Stepwise changes to a minibinder against the protease HycI

The target was the bacterial hydrogenase 3 maturation protease HycI.

Target sequence: MKKLVLTVGNELMGDDAAGPLLAKLLEKNPLSNWEVIDGGTTPENYLYRIREMRPDLVLVVDAADMNLPPGSIRLIPPEAIGEHLLMTTHNLPLTYLIRALREFVPQVYLLGIQPRDVLFGLPAFIGVKKAVATVYEKLKQGDLNFDTL

Starting binder sequence: SEEDVVELAKLMIDHKNSRTLREKKSYSRQIQELVARVFGKEREKEILEKLLEGYKKSVEEAVRVFREEMQ

Predicted starting complex, target first:
């Protein structure tokens, strides 16, 4: 089973760094059961590469406003993305990315990390950094047992 | 240029007035893009950190910092 973490975010924007921080952690501490792509602010640029990779599962990880305490971690069902649109920092909404991946990936999940602040030049909140570490440890254990939004 | 300074001030005012995380993220991204365009990607992080220090005080202070770095 080939599994991919696709992270989304901007490391220069406070808690929008949640995805990039996870990508860095995975790059520095590789897991044999997971590949990683740091999608940055243009994750759609990697769709062709992901299609060629033919993963069985993609976990998309991004900062998401879920109206929860900062650092909360949730699997986000497609219907929950609706009214408040979980946007990439680029022109394409996250819903488009997920639908595009599902055209050729059997299992696609969205994991949201609740930010406290998204602001130019701001470091990530410690609660978000802890959340990233928690996600890493669950991936290491082969565990996708996250609470659902 | 002074056009860039005006654009920065406008984006920062819009950011302060924004009500949602989505709006704040959008204005922050636009500020980052302006900084990259004016100063290049090599200085992007440095300039953003300096602008944040000024912005915490006021938009006017951030604008002063922006002008100083342009010279």
């Amino acid at each position: 089973m080939k599994k991919l973490v696709l992270t989304v975010g901007n490391e220069l924007m406070g808690d929008d760094a949640a995805g990039p921080l996870l990508a860095k952690l995975l790059e520095k501490n590789p897991l044999s059961n997971w590949e990683v792509i740091d999608g940055g602010t243009t994750p759609e640029n990697y769709l062709y590469r992901i299609r060629e990779m033919r993963p069985d599962l993609v976990l998309v990880v991004d900062a998401a406003d879920m109206n929860l305490p900062p650092g909360s971690i949730r699997l986000i069902p497609p219907e929950a993305i609706g009214e408040h649109l979980l946007m990439t920092t680029h022109n394409l909404p996250l819903t488009y990315l997920i639908r595009a991946l599902r055209e050729f990936v059997p299992q696609v999940y969205l994991l949201g990390i609740q930010p406290r602040d998204v602001l130019f030049g701001l470091p990530a909140f410690i609660g978000v950094k802890k959340a990233v570490a928690t996600v890493y440890e669950k991936l290491k254990q082969g565990d996708l047992n996250f609470d659902t939004l | 240029s002074e056009e860039d300074v005006v654009e920065l001030a406008k984006l920062m005012i819009d950011h302060k007035n924004s009500r949602t995380l989505r709006e704040k993220k959008s204005y922050s991204r636009q500020i980052q893009e302006l900084v990259a365009r004016v100063f290049g990607k090599e200085r992007e992080k440095e300039i953003l950190e300096k602008l944040l220090e000024g912005y915490k005080k006021s938009v006017e202070e951030a604008v002063r910092v922006f002008r100083e770095e342009m010279q």

All structures and outcomes described here were predicted rather than measured, and real binding may differ.

The first step changed the binder's second helix: K to H at position 25, R to Y at position 29 and Q to S at position 32. K25 had formed a salt bridge with target D16, while R29 and Q32 had hydrogen-bonded to the target's T89 backbone and N10, respectively. The predicted interaction kept about the same strength, and the starting design was retained. H25 hydrogen-bonded to target D16 and the T88 backbone, Y29 lay against target M13, and S32 hardly reached the target. Binder L21 also lost touch with target P115 and V118, so gains and losses may have roughly cancelled.

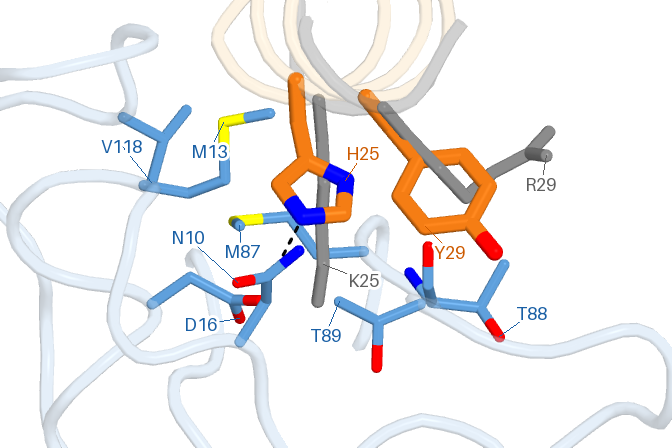
K to H at position 25 and R to Y at position 29, with old side chains in gray, new ones in orange and target residues, including M13, D16 and T89, in blue. Here and below, any dashes link polar atoms that lie close in one sampled model; a bond that most other predictions lack is treated as absent in the text.

The second step combined K to L at position 25 with L to F at position 51. Besides pairing with target D16, K25 had touched target T89 and V118, whereas L51 had only grazed target F120. The replacements were predicted to destabilize the complex. No reliable arrangement emerged from which to read new contacts, but leucine cannot form a salt bridge, which may have contributed.

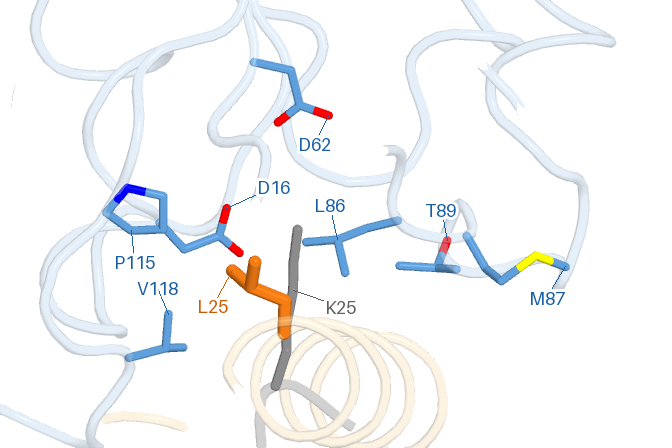
K to L at position 25, near target D16, T89 and V118.

The third step replaced I with M at position 31 and E with M at position 44. I31 had rested against target F120, and binder E44 against target L12. With these replacements, the binder appeared in the model to bind less tightly than the starting design. Its placement was uncertain, leaving the cause unexplained.

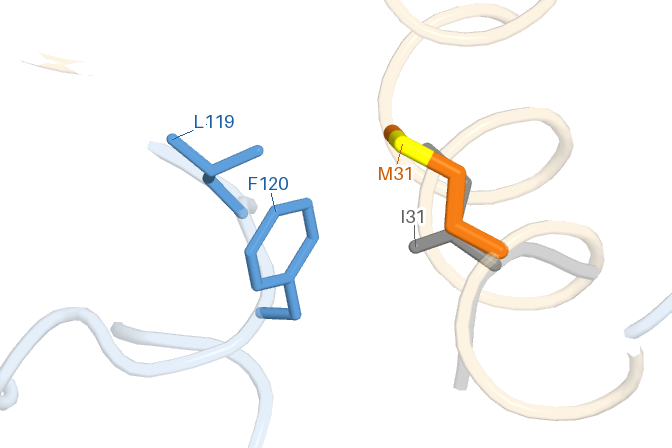
I to M at position 31, beside target L119 and F120.

The fourth step introduced Q to R at position 32 and L to Y at position 52. Q32 had contacted target N10 and M13, and L52 had nestled against the target loop from L119 to L122. The variant showed reduced predicted binding. It could not be placed reliably, although both new side chains were larger and may have been hard to accommodate.

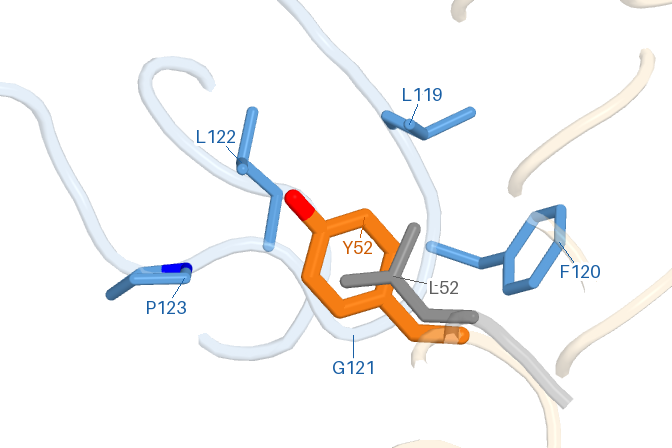
L to Y at position 52, with target residues L119 to P123.

The fifth step changed K to V at position 25 and S to V at position 28. K25 had supplied the charge opposite target D16, and S28 had sat against target M13 and L119. The predicted interaction lost a great deal of strength against the starting design, and no dependable structure resulted. Losing the salt bridge, crowding position 28 and putting two β-branched residues into a helix were all plausible costs.

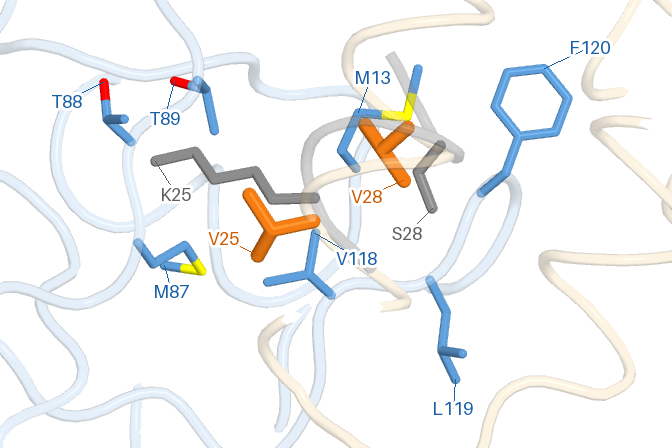
K to V at position 25 and S to V at position 28, near target M13, V118 and L119.

The sixth step paired R to H at position 22 with I to N at position 31. R22 had just brushed target M87, while I31 had made a nonpolar contact with target F120. The computed outcome was a greatly destabilized complex. The new contacts were uncertain, but polar asparagine would probably be a poorer partner for a phenyl ring than isoleucine.

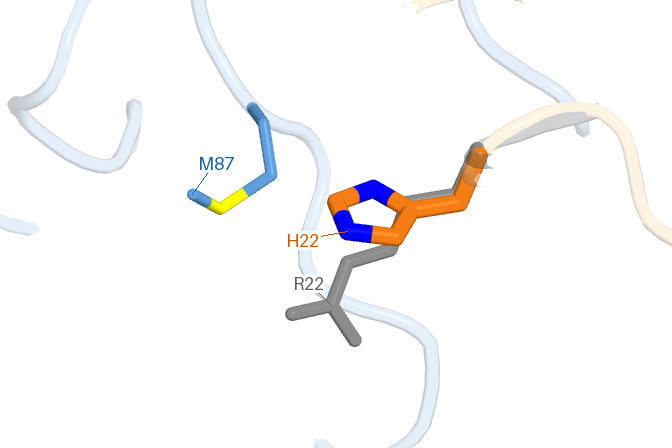
R to H at position 22 near target M87, with the variant laid onto the earlier design's pose.

The seventh step brought R to K at position 22, at the fringe of target M87, and S to L at position 28, where serine had touched target M13 and L119. With this pair, the binder was predicted to bind far less tightly and had no well-defined position on the target. Since lysine preserved the charge at position 22, the added bulk at position 28 seemed the likelier cause, though it was not tested alone.

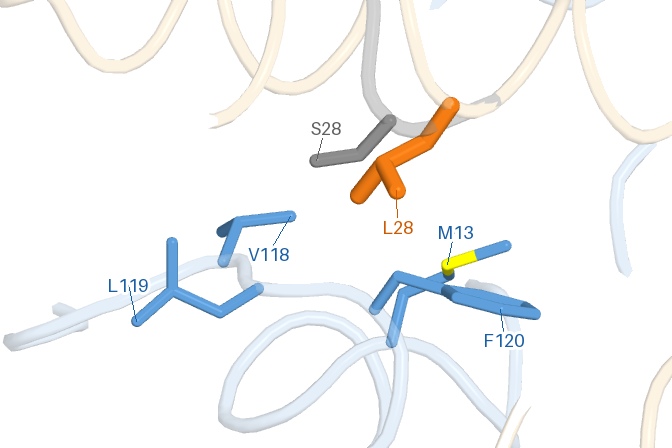
S to L at position 28, among target M13, V118, L119 and F120.

The eighth step changed L to R at position 21, L to I at position 52 and Y to V at position 55. L21 had touched target D65, P115 and V118, L52 the target's L119 to L122 loop, and Y55 target F120. The variant showed reduced binding in the prediction, and it sat differently on the target. R21 formed a salt bridge with target D117 and a hydrogen bond to the P123 backbone, but came close to the like charge of target R116. I52 touched target L12 and F120, and V55 made no lasting contact. Repulsion and thinner coverage of the loop may have outweighed the new polar bonds.

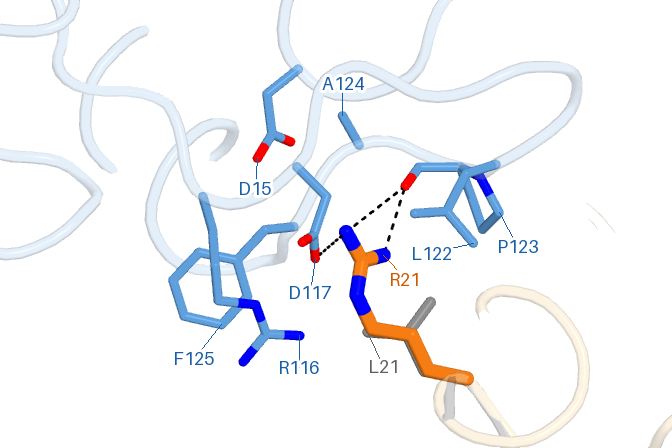
L to R at position 21 near target R116, D117 and P123, with the old binder laid onto the new pose.

The ninth step, still built on the starting design, changed K to W at position 24 and L to F at position 51. The old residues had only skimmed target V118 and F120, respectively. The modelled interaction lost much of its strength. There was no trustworthy structure to explain why, although both variants carrying F51 had now fared poorly.

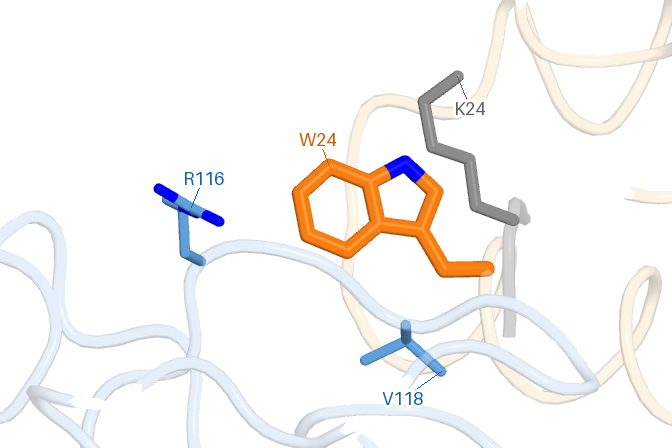
K to W at position 24, near target R116 and V118.

The tenth step combined R to H at position 29, Q to V at position 32 and K to R at position 45. R29 had hydrogen-bonded to the target's T89 backbone, Q32 had bonded to target N10 and touched M13, and K45 had leaned on target L12. The predicted outcome was a greatly stabilized complex, and this became the best design so far. H29 took over the hydrogen bond to target N10 and touched M13 and T41. V32 stayed against target M13 and R45 against target L12, while binder S28 gained a hydrogen bond to the target's F120 backbone. Satisfying N10 from position 29 while giving M13 a nonpolar neighbor may have improved the fit, but no single replacement could be credited.

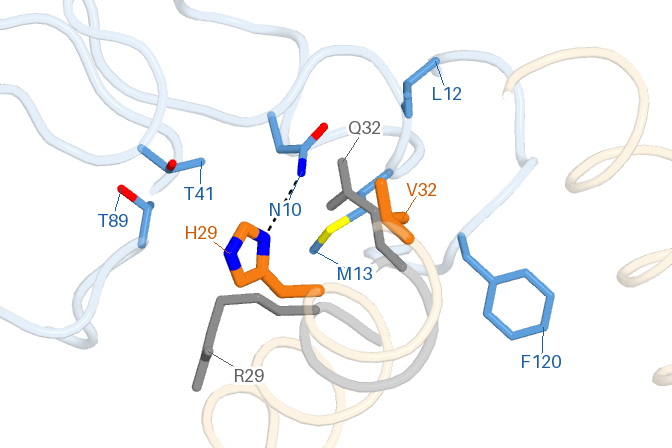
R to H at position 29 and Q to V at position 32, with target N10, M13 and T41.

The eleventh step took that design and changed K to M at position 25 and L to S at position 52. K25 had paired with target D16, and L52 had covered target L119 to L122. With these replacements, the binder appeared to bind less tightly in the model. M25 still touched target D16 and V118 but offered no charge, and S52 reached only target F120 and G121. Binder Y55 picked up target L119, which apparently did not make up for the lost salt bridge and nonpolar surface.

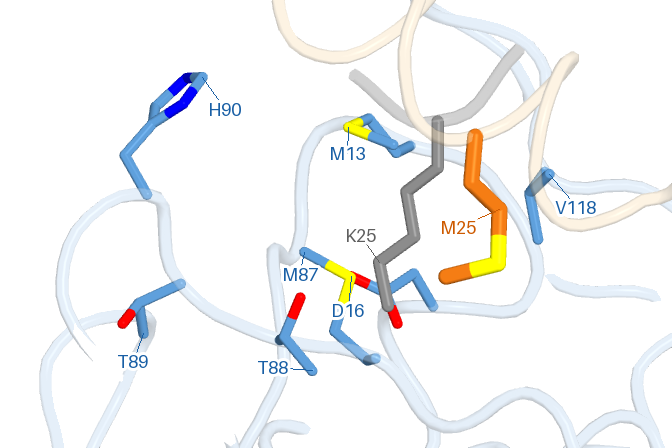
K to M at position 25, near target D16 and V118.

The twelfth step introduced S to F at position 28 and H to R at position 29. S28 had fitted against target M13, L119 and F120, and H29 had engaged target N10, M13 and T41. The variant showed sharply reduced predicted binding, and the binder shifted. F28 touched target N10, M13 and F120, while R29 bonded to the target's T41 backbone and formed a salt bridge with the target's own E44. Although binder H15 and K24 gained contacts, binder M12 and I31 both came away from target F120. The large ring may have pushed the helix out of its seat.

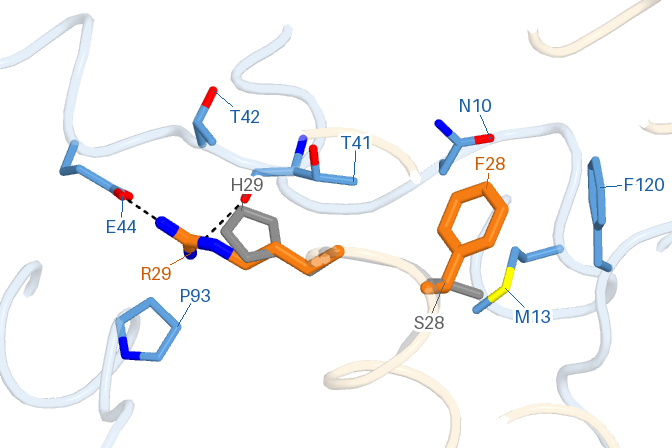
S to F at position 28 and H to R at position 29 near target M13, E44 and F120, with the old binder laid onto the new pose.

The thirteenth step changed R to F at position 22, H to F at position 29 and V to A at position 32. R22 had lain against target M87, H29 had hydrogen-bonded to target N10, and V32 had touched target M13. The computed interaction lost strength against the best design so far. F22 kept the contact with target M87, but F29 and A32 scarcely met the target. Phenylalanine could not supply histidine's hydrogen bond and alanine had less reach than valine, which probably loosened this patch.

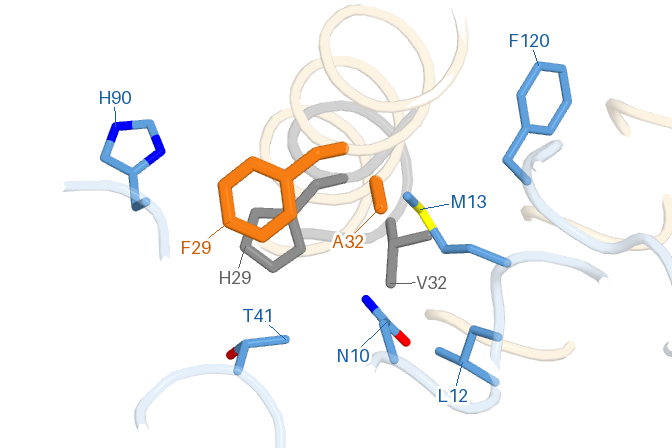
H to F at position 29 and V to A at position 32, with target N10, M13 and T41.

The fourteenth step again used R to F at position 22, now with E to Q at position 44. The old residues had touched target M87 and L12, respectively. The pair was predicted to stabilize the complex and was carried forward. F22 and Q44 kept the same partners, so the contacts alone did not explain the gain. An aromatic ring may suit methionine, and a neutral amide may sit more easily beside leucine than a charge does. The result also suggested that the previous step's loss had come from positions 29 or 32.

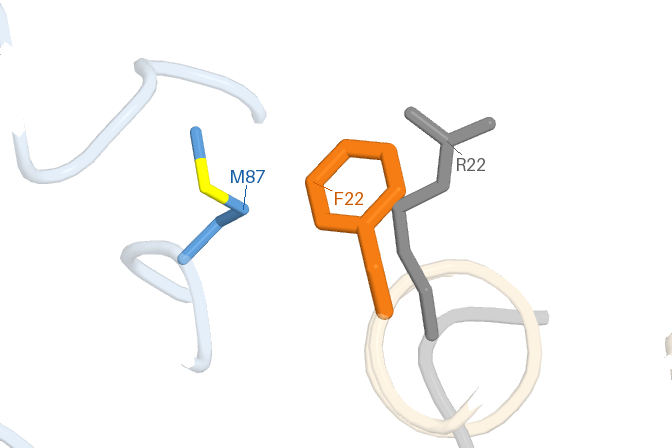
R to F at position 22, beside target M87.

The fifteenth step applied S to F at position 28 and H to R at position 29 to the updated design. Here S28 had touched target M13 and F120, and H29 had retained its bond to target N10. With these replacements, the binder was expected to bind far less tightly than the best design so far. No reliable placement was found, but the result again pointed to crowding at position 28, loss of the histidine's hydrogen bond, or both.

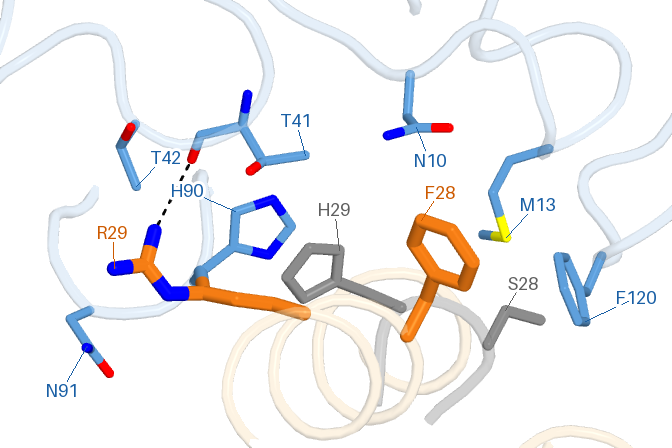
H to R at position 29 and S to F at position 28, near target N10, M13, T41 and F120.

The sixteenth step changed L to S at position 21 and F to Y at position 22. L21 had rested on target D65, P115 and V118, and F22 on target M87. The variant showed improved predicted binding, and both replacements were kept. S21 hydrogen-bonded to target D65, and Y22 stayed against target M87. Binder K25 lay less snugly against target D16 but kept its salt bridge. A hydroxyl probably suited the D65 carboxylate better than leucine had, though its effect was not separated from that of the tyrosine.

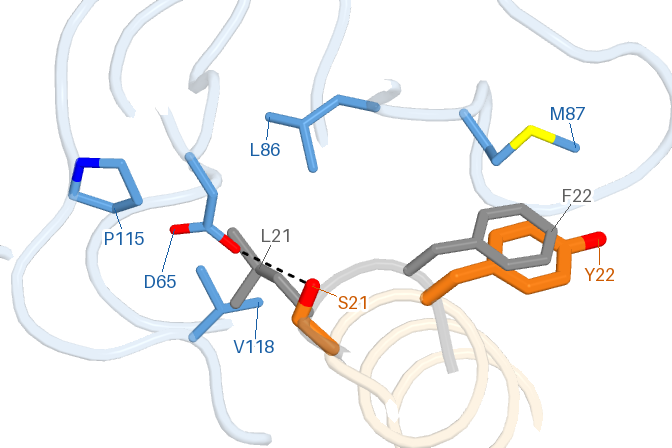
L to S at position 21 and F to Y at position 22, with target D65 and M87.

That variant was the best design overall, with far better predicted binding than the start. It carried S21, Y22, H29, V32, Q44 and R45.

Final binder sequence: SEEDVVELAKLMIDHKNSRTSYEKKSYSHQIVELVARVFGKERQREILEKLLEGYKKSVEEAVRVFREEMQ

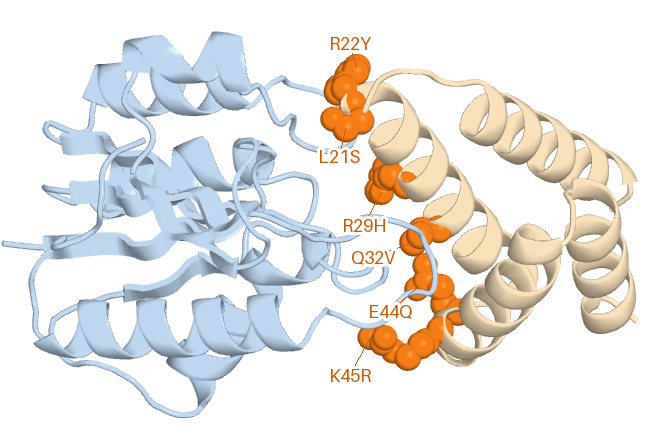
The whole final complex, with the target in pale blue, the binder in pale orange and the side chains that differ from the start as orange spheres.

Taken together, the predictions favored a binder that covered HycI's nonpolar loop residues with matching side chains. Binder M12, I31, V32, L48, L52 and Y55 gathered around target F120, with H15 and L52 against target L119. Binder V32, Q44, R45 and L48 met target L12, and an aromatic residue at position 22 suited target M87. Around these patches, the favored polar groups each had a specific partner: serine at position 21 for target D65, lysine at position 25 for target D16, and histidine at position 29 for target N10.

The predictions also favored keeping serine at position 28, since every variant with a larger residue there fared far worse. They argued against nonpolar residues at position 25, phenylalanine at position 51, and replacing I31 or L52. Because every replacement was tested alongside others, these preferences remained inferences about the individual positions.